# Tuning a nanobody against an acyl-CoA dehydrogenase

The target is an acyl-CoA dehydrogenase from Rhodospirillales, or possibly one domain of it. The site is a largely helical surface of hydrophobic and charged side chains, bordered by loops rich in aspartate.

Target sequence: MVGRSAVIRRQLTLAINAALGDETRYAAKLQAGGDFGAAKLAWAAIAEIRLALGSCASHDDDVYALHLGESLMDKRRDYLDLWDDPDGIGTSSFSRILDLVDSVT

Starting nanobody (VHH) sequence: QVQLVESGGGLVQAGGSLRLSCAASGSSGSIDVAGWYRQAPGKQREVVATSISPGHIKYADSVKGRFTISRDNDKNTVDLQMNNLKPEDTADYYCRAAFITSGGTLFYYWGQGTQVTVSS

Folding the sequences together gives this model.
């Protein structure tokens, strides 16, 4: 029997992995279209999100989304400092995942 | 150790032009993201222009149409062509460059700055 926090965490993780699938297809489209610089940045954001998922995995279920959100906000800030575009490549990937995190916190 | 060195600053009359250049040394790869920032006395540093690729360039509204950022990945340089300069463009100008590892981590560096003074 799993608790409500465990169910919420599992559902959040599934939603994030689905969104990362979409982000991966977008990065692959940029690369296939020859925009290697933009593709590299898109891939970097995906990699950072996956690292955050792995590094937050050891937290208890009831605080998991909070810690994941804090980690991703820090990384999004780094991208905003470089790009200064909240809809820019990479920054939008963090925002999409943070919207999912916010939906359960 | 990565170093960014700016050049091309100086004193110019309003309406004039300057070209700033920034060269990266000590890196194992080409610049992945480049930008120019400026800081006027008593103000916060602000972004002027950023470049990921020819199709992904962004300018501050205050310089759009007057400034052009360009990159040369073979020389590992990023330049800022500044035309129709105004006294309000007076600032210290800083190059910034980011390098992305194969693991997707961003490392970024600041240059030391170059002074631009636009007299009326």
């Amino acid at each position: 029997m799993v608790g409500r926090s465990a169910v919420i965490r599992r559902q959040l993780t599934l939603a994030i992995n689905a969104a990362l699938g979409d982000e991966t297809r977008y990065a692959a489209k940029l690369q296939a279209g020859g925009d290697f610089g933009a593709a590299k940045l898109a891939w970097a954001a995906i990699a950072e999100i996956r690292l955050a998922l792995g590094s937050c995995a050891s937290h208890d279920d009831d605080v998991y989304a909070l810690h994941l959100g804090e980690s991703l906000m820090d990384k999004r800030r780094d991208y905003l400092d470089l790009w200064d575009d909240p809809d820019g490549i990479g920054t939008s990937s963090f925002s999409r995942i943070l919207d999912l995190v916010d939906s359960v916190t | 150790q990565v170093q960014l060195v700016e050049s091309g600053g100086g004193l110019v009359q309003a309406g004039g032009s300057l070209r700033l250049s920034c060269a990266a040394s000590g890196s194992s790869g080409s610049i992945d993201v480049a930008g120019w920032y400026r800081q006027a006395p008593g103000k916060q540093r602000e972004v002027v222009a950023t470049s990921i690729s020819p199709g992904h360039i962004k300018y501050a509204d205050s310089v759009k149409g007057r400034f052009t950022i360009s990159r040369d990945n073979d020389k590992n340089t990023v330049d800022l062509q500044m035309n129709n300069l105004k006294p309000e463009d007076t600032a210290d100008y800083y190059c910034r460059a980011a390098f992305i590892t194969s693991g997707g981590t961003l490392f970024y560096y600041w240059g030391q700055g170059t002074q631009v003074t636009v007299s009326s």

Numbering is sequential along each chain and follows no antibody scheme. Each step mutates the working design, the best nanobody so far. Every structure here, and every gain, loss or lack of change, is a computed estimate rather than a measurement.

## Step 1: His56→Asn and Ile100→Tyr

Do His56→Asn in CDR2 and Ile100→Tyr in CDR3 reduce the binder's affinity?

Prediction: Yes, they reduce it sharply.

In the working design, His56 hydrogen-bonds to target Asp35 and rests against Ala38 and Ile89, while the binder's Ile100 lies on target Lys40, Leu41 and Ala44. The variant has no dependable pose, and this step alone cannot separate the mutations.

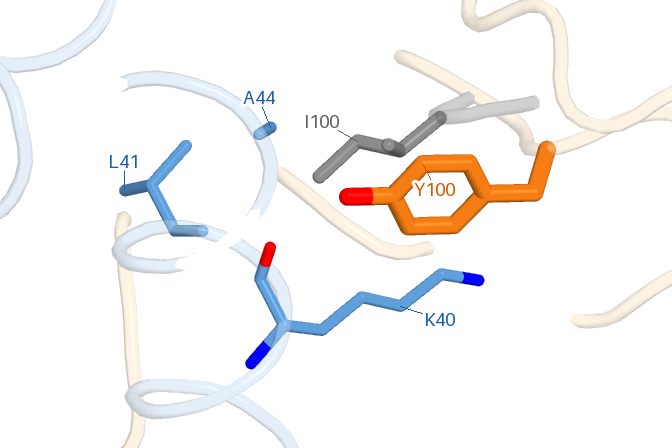
Ile100→Tyr laid onto the earlier pose, with the old side chain gray, the new one orange, and target Lys40, Leu41 and Ala44 blue. These views use one predicted model apiece and draw its polar contacts as dashes; the description keeps to bonds found in a majority of the models.

## Step 2: Lys58→Arg and Ile100→Tyr

Is the Lys58→Arg, Ile100→Tyr variant worth synthesizing for tighter binding?

Prediction: No, it probably binds far worse.

Lys58 in CDR2 forms a salt bridge with target Asp85. Arginine keeps that charge, yet the binder cannot be placed reliably. Tyr100 is common to both steps so far, which suggests that its ring is too bulky for the helix face.

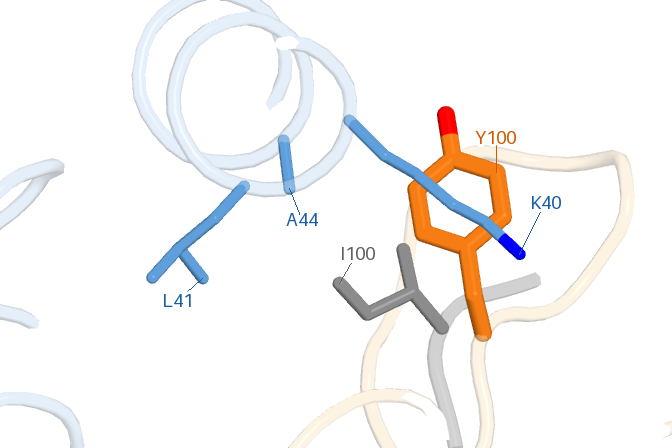
Ile100→Tyr laid onto the earlier pose, beside target Lys40, Leu41 and Ala44.

## Step 3: His56→Asn

What does His56→Asn alone do to complex formation?

Prediction: Complex formation is essentially unaffected.

Asn56 only grazes target Asp35, Ala38 and Ile89, and binder Ala98 loses contact with target Leu82. Histidine's contacts therefore seem dispensable, which adds to the suspicion that Tyr100 causes the drop in step 1. The working design keeps His56.

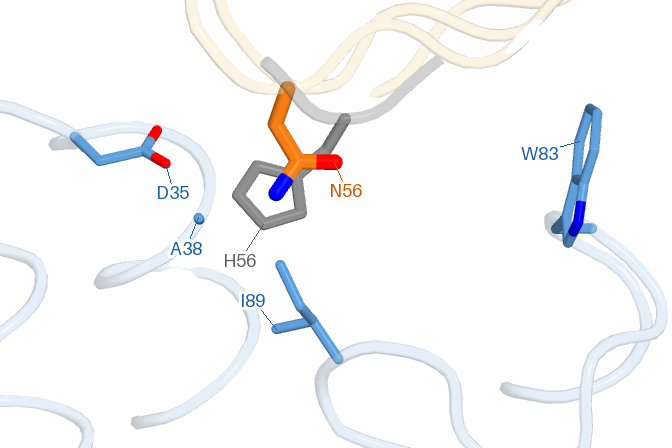
His56→Asn beside target Asp35, Ala38, Trp83 and Ile89.

## Step 4: Ser53→Pro and Arg96→Tyr

Do Ser53→Pro and Arg96→Tyr make the binder stickier?

Prediction: No, less sticky.

Ser53 in CDR2 hydrogen-bonds to target Asp35. Arg96 in CDR3 bonds to the backbone of target Asp81 and leans on Leu82. Proline has no hydroxyl and tyrosine lacks arginine's charge and flexibility, so either might be responsible. The variant's pose is too uncertain to tell.

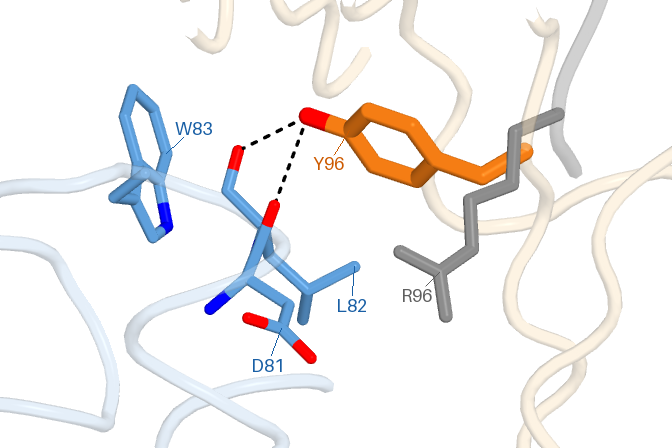
Arg96→Tyr beside target Asp81, Leu82 and Trp83.

## Step 5: Asp32→Gly

Does Asp32→Gly reduce the binder's affinity?

Prediction: Yes, by a large margin.

Asp32 in CDR1 lies against target Lys40 and forms a salt bridge with it. With glycine, no convincing pose emerges. The charge pair is probably an anchor, although glycine may also loosen the loop.

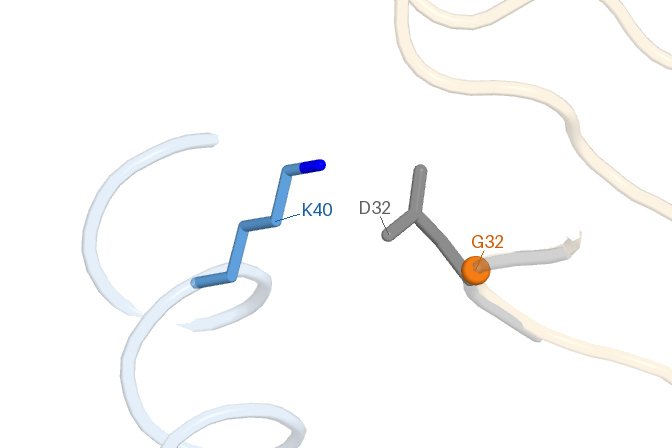
Asp32→Gly laid onto the earlier pose, beside target Lys40.

## Step 6: Thr101→Asp

Is Thr101→Asp worth making if the goal is tighter binding?

Prediction: Probably not; binding looks unchanged.

Neither residue at this CDR3 position keeps in contact with the target, so the new charge apparently finds no partner. Framework Val47 loses its contact with target Asp84 at no evident cost. Thr101 stays.

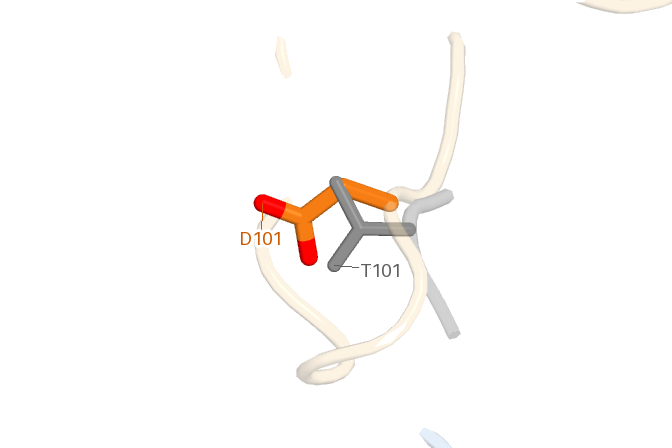
Thr101→Asp, with no target residue near enough to draw.

## Step 7: Arg96→His

How does Arg96→His affect complex formation?

Prediction: Complex formation is disfavoured.

Histidine is shorter than arginine and mostly neutral, so it may fail to reach target Asp81 and Leu82. No trustworthy pose confirms this, but changing position 96 alone is enough to set the design back.

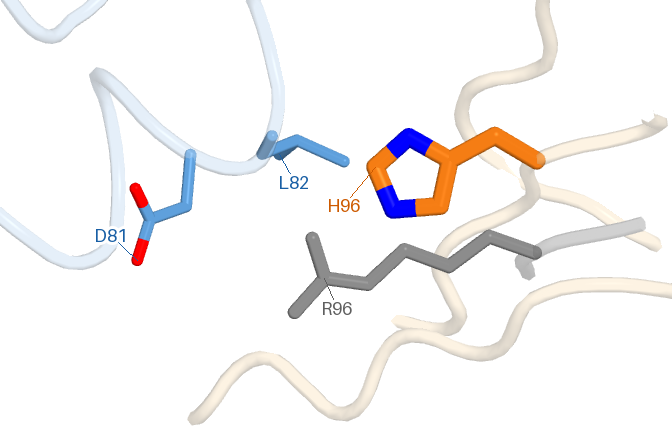
Arg96→His beside target Asp81 and Leu82.

## Step 8: His56→Asp

Does His56→Asp make the binder stickier?

Prediction: No, far less sticky.

The mutation puts a negative charge where histidine bonds to target Asp35, and the binder has no settled pose. Since the similarly sized but neutral asparagine is tolerated, repulsion between the carboxylates is the likely cause.

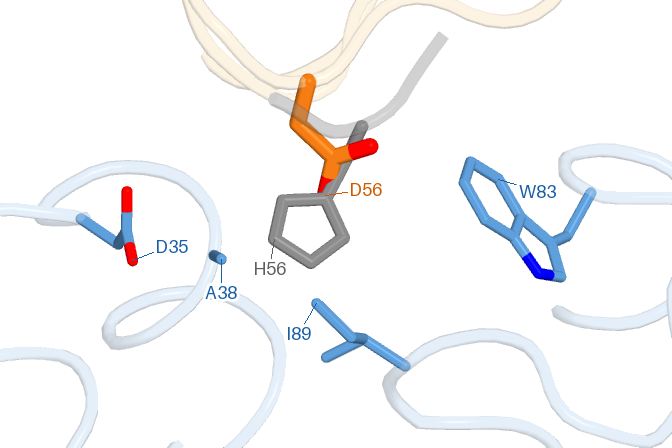
His56→Asp beside target Asp35, Ala38, Trp83 and Ile89.

## Step 9: Ser53→Thr and Ile57→Leu

Do Ser53→Thr and Ile57→Leu, both in CDR2, lower affinity?

Prediction: Yes, they lower it greatly.

Ser53 bonds to target Asp35, whereas binder Ile57 has no lasting target contact. Threonine's extra methyl might crowd the interface, or leucine might reshape the loop. Without a reliable pose, the cost of this conservative pair remains unexplained.

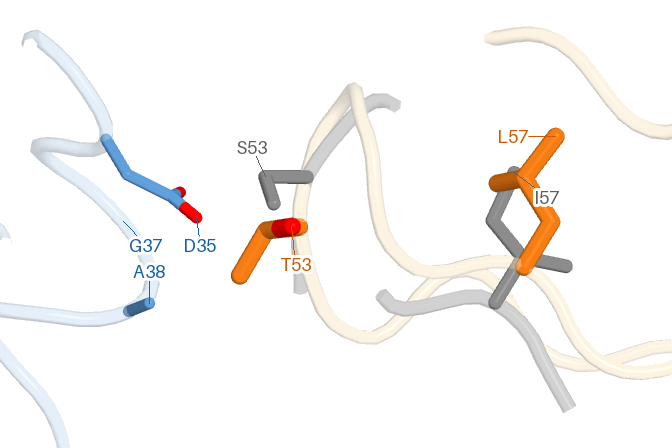
Ser53→Thr and Ile57→Leu with target Asp35, Gly37 and Ala38.

## Step 10: Thr105→Ile

Is Thr105→Ile worth synthesizing for tighter binding?

Prediction: Probably not; binding looks about the same.

Both side chains merely brush target Glu48 from CDR3, so the added hydrophobic surface seems to have little to cover. The working design is still the starting sequence.

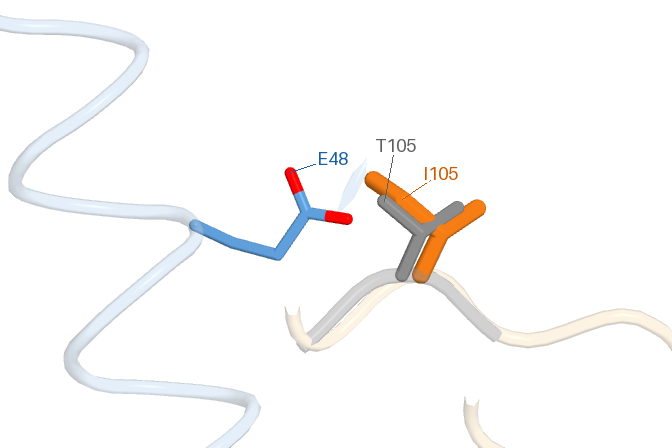
Thr105→Ile beside target Glu48.

## Step 11: Gly104→Trp

What does Gly104→Trp do to complex formation?

Prediction: Complex formation is favoured.

Gly104 in CDR3 scarcely reaches target Ala44, Ala47 and Glu48. Tryptophan settles against target Trp43, Ala44 and Ala47, where the small alanines plausibly leave room for a broad ring. Binder Ile52 gains contact with target Ile89, and binder Lys58 with target Trp83.

The gain comes even though binder Arg96 loses its bond to target Asp81 and binder Ala98 leaves target Leu82. Trp104 joins the working design.

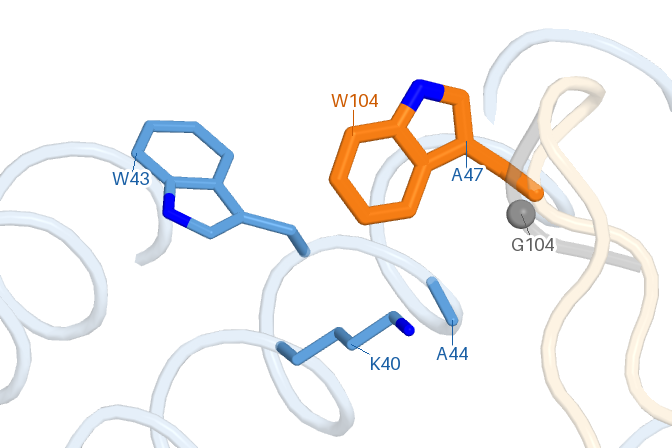
Gly104→Trp beside target Lys40, Trp43, Ala44 and Ala47.

## Step 12: Leu106→Ile

Does Leu106→Ile make the binder stickier?

Prediction: No, it is less sticky.

Leu106 in CDR3 spans target Leu41 and Tyr79. Isoleucine keeps only Tyr79, probably because it branches closer to the backbone. Elsewhere, target Trp83 trades binder Lys58 for Val33, and the bond from binder Arg96 to target Asp81 returns without making up the loss. Leu106 stays.

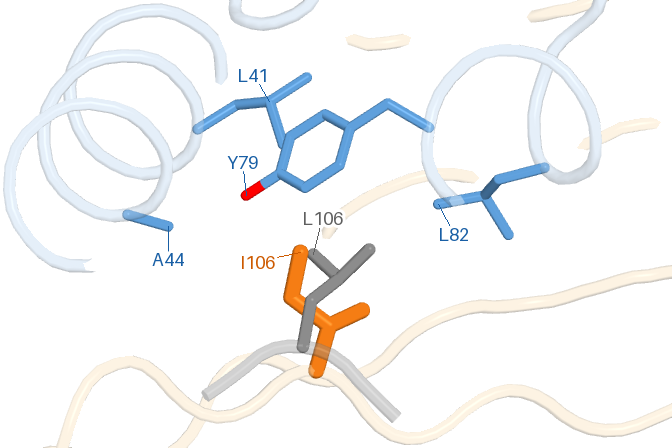
Leu106→Ile beside target Leu41, Ala44, Tyr79 and Leu82.

## Step 13: Thr50→His

Does Thr50→His reduce the binder's affinity?

Prediction: Yes, it reduces it.

Thr50 in CDR2 touches target Trp83. Histidine keeps that contact and adds hydrogen bonds to the backbone of target Leu82 and Trp83. Binder Arg96 and Ala98 recover their earlier contacts, while binder Lys58 leaves target Trp83. These contacts do not explain the decline, though burying a polar ring may carry a cost. The mutation is dropped.

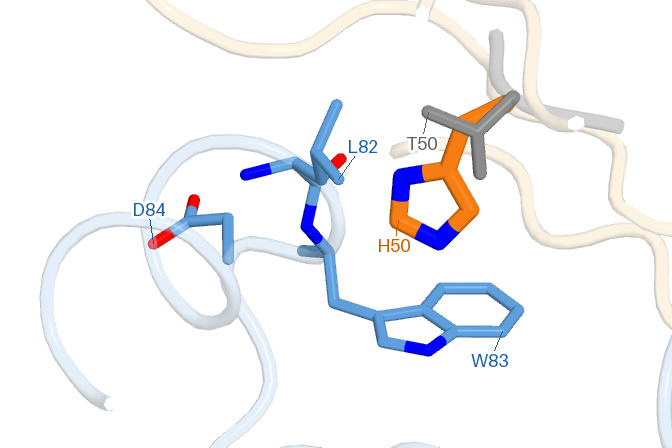
Thr50→His beside target Leu82, Trp83 and Asp84.

## Step 14: Ser53→Ala and Lys58→Val

Is the Ser53→Ala, Lys58→Val variant worth making for tighter binding?

Prediction: No, it probably binds much worse.

Alanine lacks the hydroxyl that bonds to target Asp35. Valine lacks the charge that pairs with target Asp85 and the long chain that lies on Trp83. No credible pose remains, and either mutation or both could be the cause.

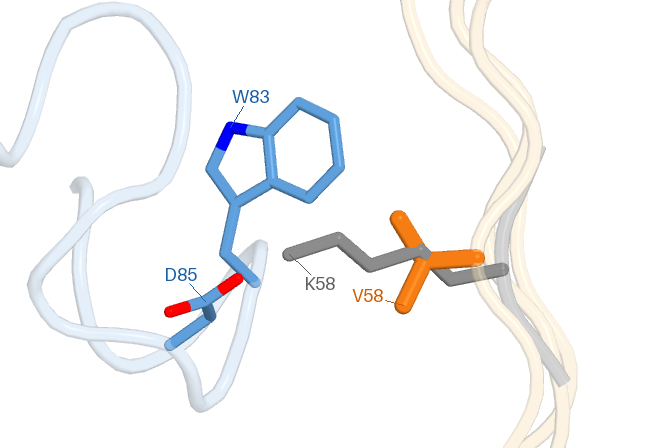
Lys58→Val beside target Trp83 and Asp85.

## Step 15: Thr50→Tyr and Ile52→Val

How do Thr50→Tyr and Ile52→Val affect complex formation?

Prediction: Together they favour it.

Tyr50 keeps threonine's contact with target Trp83 and extends to Asp85, touching it and forming a hydrogen bond. Nearby in CDR2, the smaller Val52 holds target Ala38 and Leu41 but releases Ile89. Target Trp83 gains binder Val33 and Tyr37 while losing Lys58, and binder Arg96 gains packing against target Leu82.

Tyrosine's reach to Asp85 may be what histidine lacks, but valine could also let the surfaces sit closer. Both mutations enter the working design and share the credit.

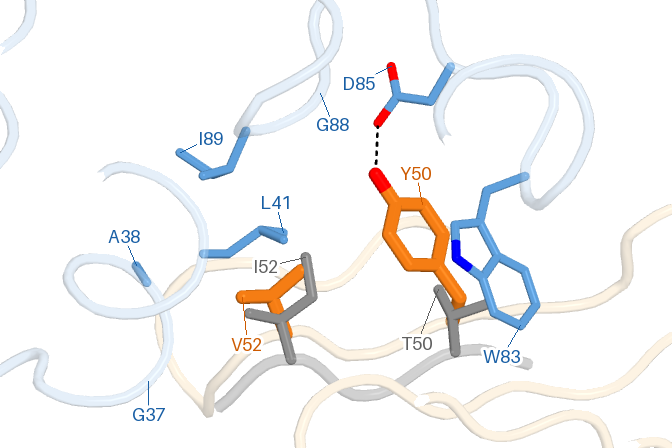
Thr50→Tyr and Ile52→Val with target residues including Ala38, Leu41, Trp83, Asp85 and Ile89.

## Step 16: Leu106→Ile and Phe107→Tyr

Do Leu106→Ile and Phe107→Tyr make the binder stickier?

Prediction: No, they make it less sticky.

Ile106 touches target Ala44 and Tyr79 but again loses Leu41. Neither ring at binder position 107 steadily meets the target, and a new hydrogen bond from the backbone of binder Ile100 to target Lys40 does not compensate. The resemblance to step 12 points to isoleucine. Neither mutation is kept.

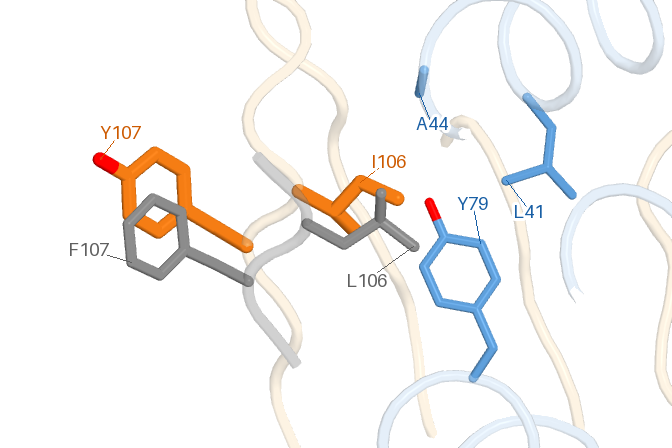
Leu106→Ile and Phe107→Tyr with target Leu41, Ala44 and Tyr79.

## What this target wants from a binder

The best design carries Thr50→Tyr, Ile52→Val and Gly104→Trp. It is predicted to bind far better than the start, with moderate confidence in the modelled interface.

Final sequence: QVQLVESGGGLVQAGGSLRLSCAASGSSGSIDVAGWYRQAPGKQREVVAYSVSPGHIKYADSVKGRFTISRDNDKNTVDLQMNNLKPEDTADYYCRAAFITSGWTLFYYWGQGTQVTVSS

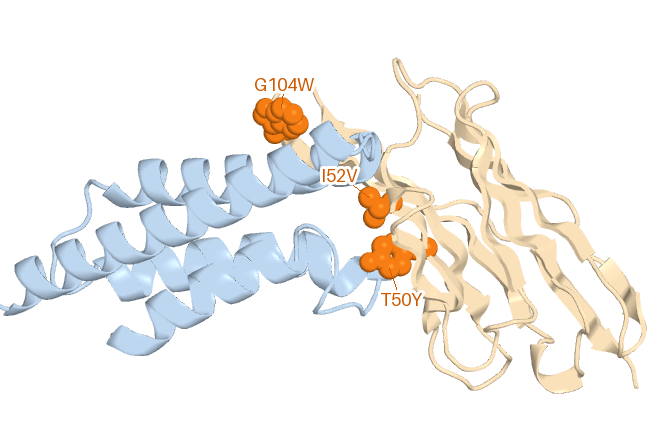
The final complex, with the target pale blue, the binder pale orange and the side chains that differ from the start as orange spheres.

The predictions favour a closely fitted hydrophobic centre. Binder Val33, Val52, Ile100 and Leu106 surround target Leu41, and a large aromatic at binder position 104 covers target Trp43, Ala44 and Ala47. Binder Tyr37, Val47, Tyr50, Arg96 and Tyr108 gather around target Leu82 and Trp83, although the evidence for Tyr50 comes only in combination with Val52.

Around that centre, they favour complementary polar groups: an acid at binder position 32 for target Lys40, hydrogen-bonding Ser53 and His56 for target Asp35, and Tyr50 and a positive Lys58 for target Asp85. Asparagine is tolerated at binder position 56, and the changes tried at 101 and 105 make little difference.

The predictions argue against an acid at binder position 56, glycine at 32, histidine at 50 or 96, isoleucine at 106 and probably tyrosine at 100. Changes at 53 and 58 also fare poorly, though they appear only in pairs. Extra hydrogen bonds do not guarantee better predicted binding, and the one gain traceable to a single mutation comes with covering a hydrophobic patch on the target's helix.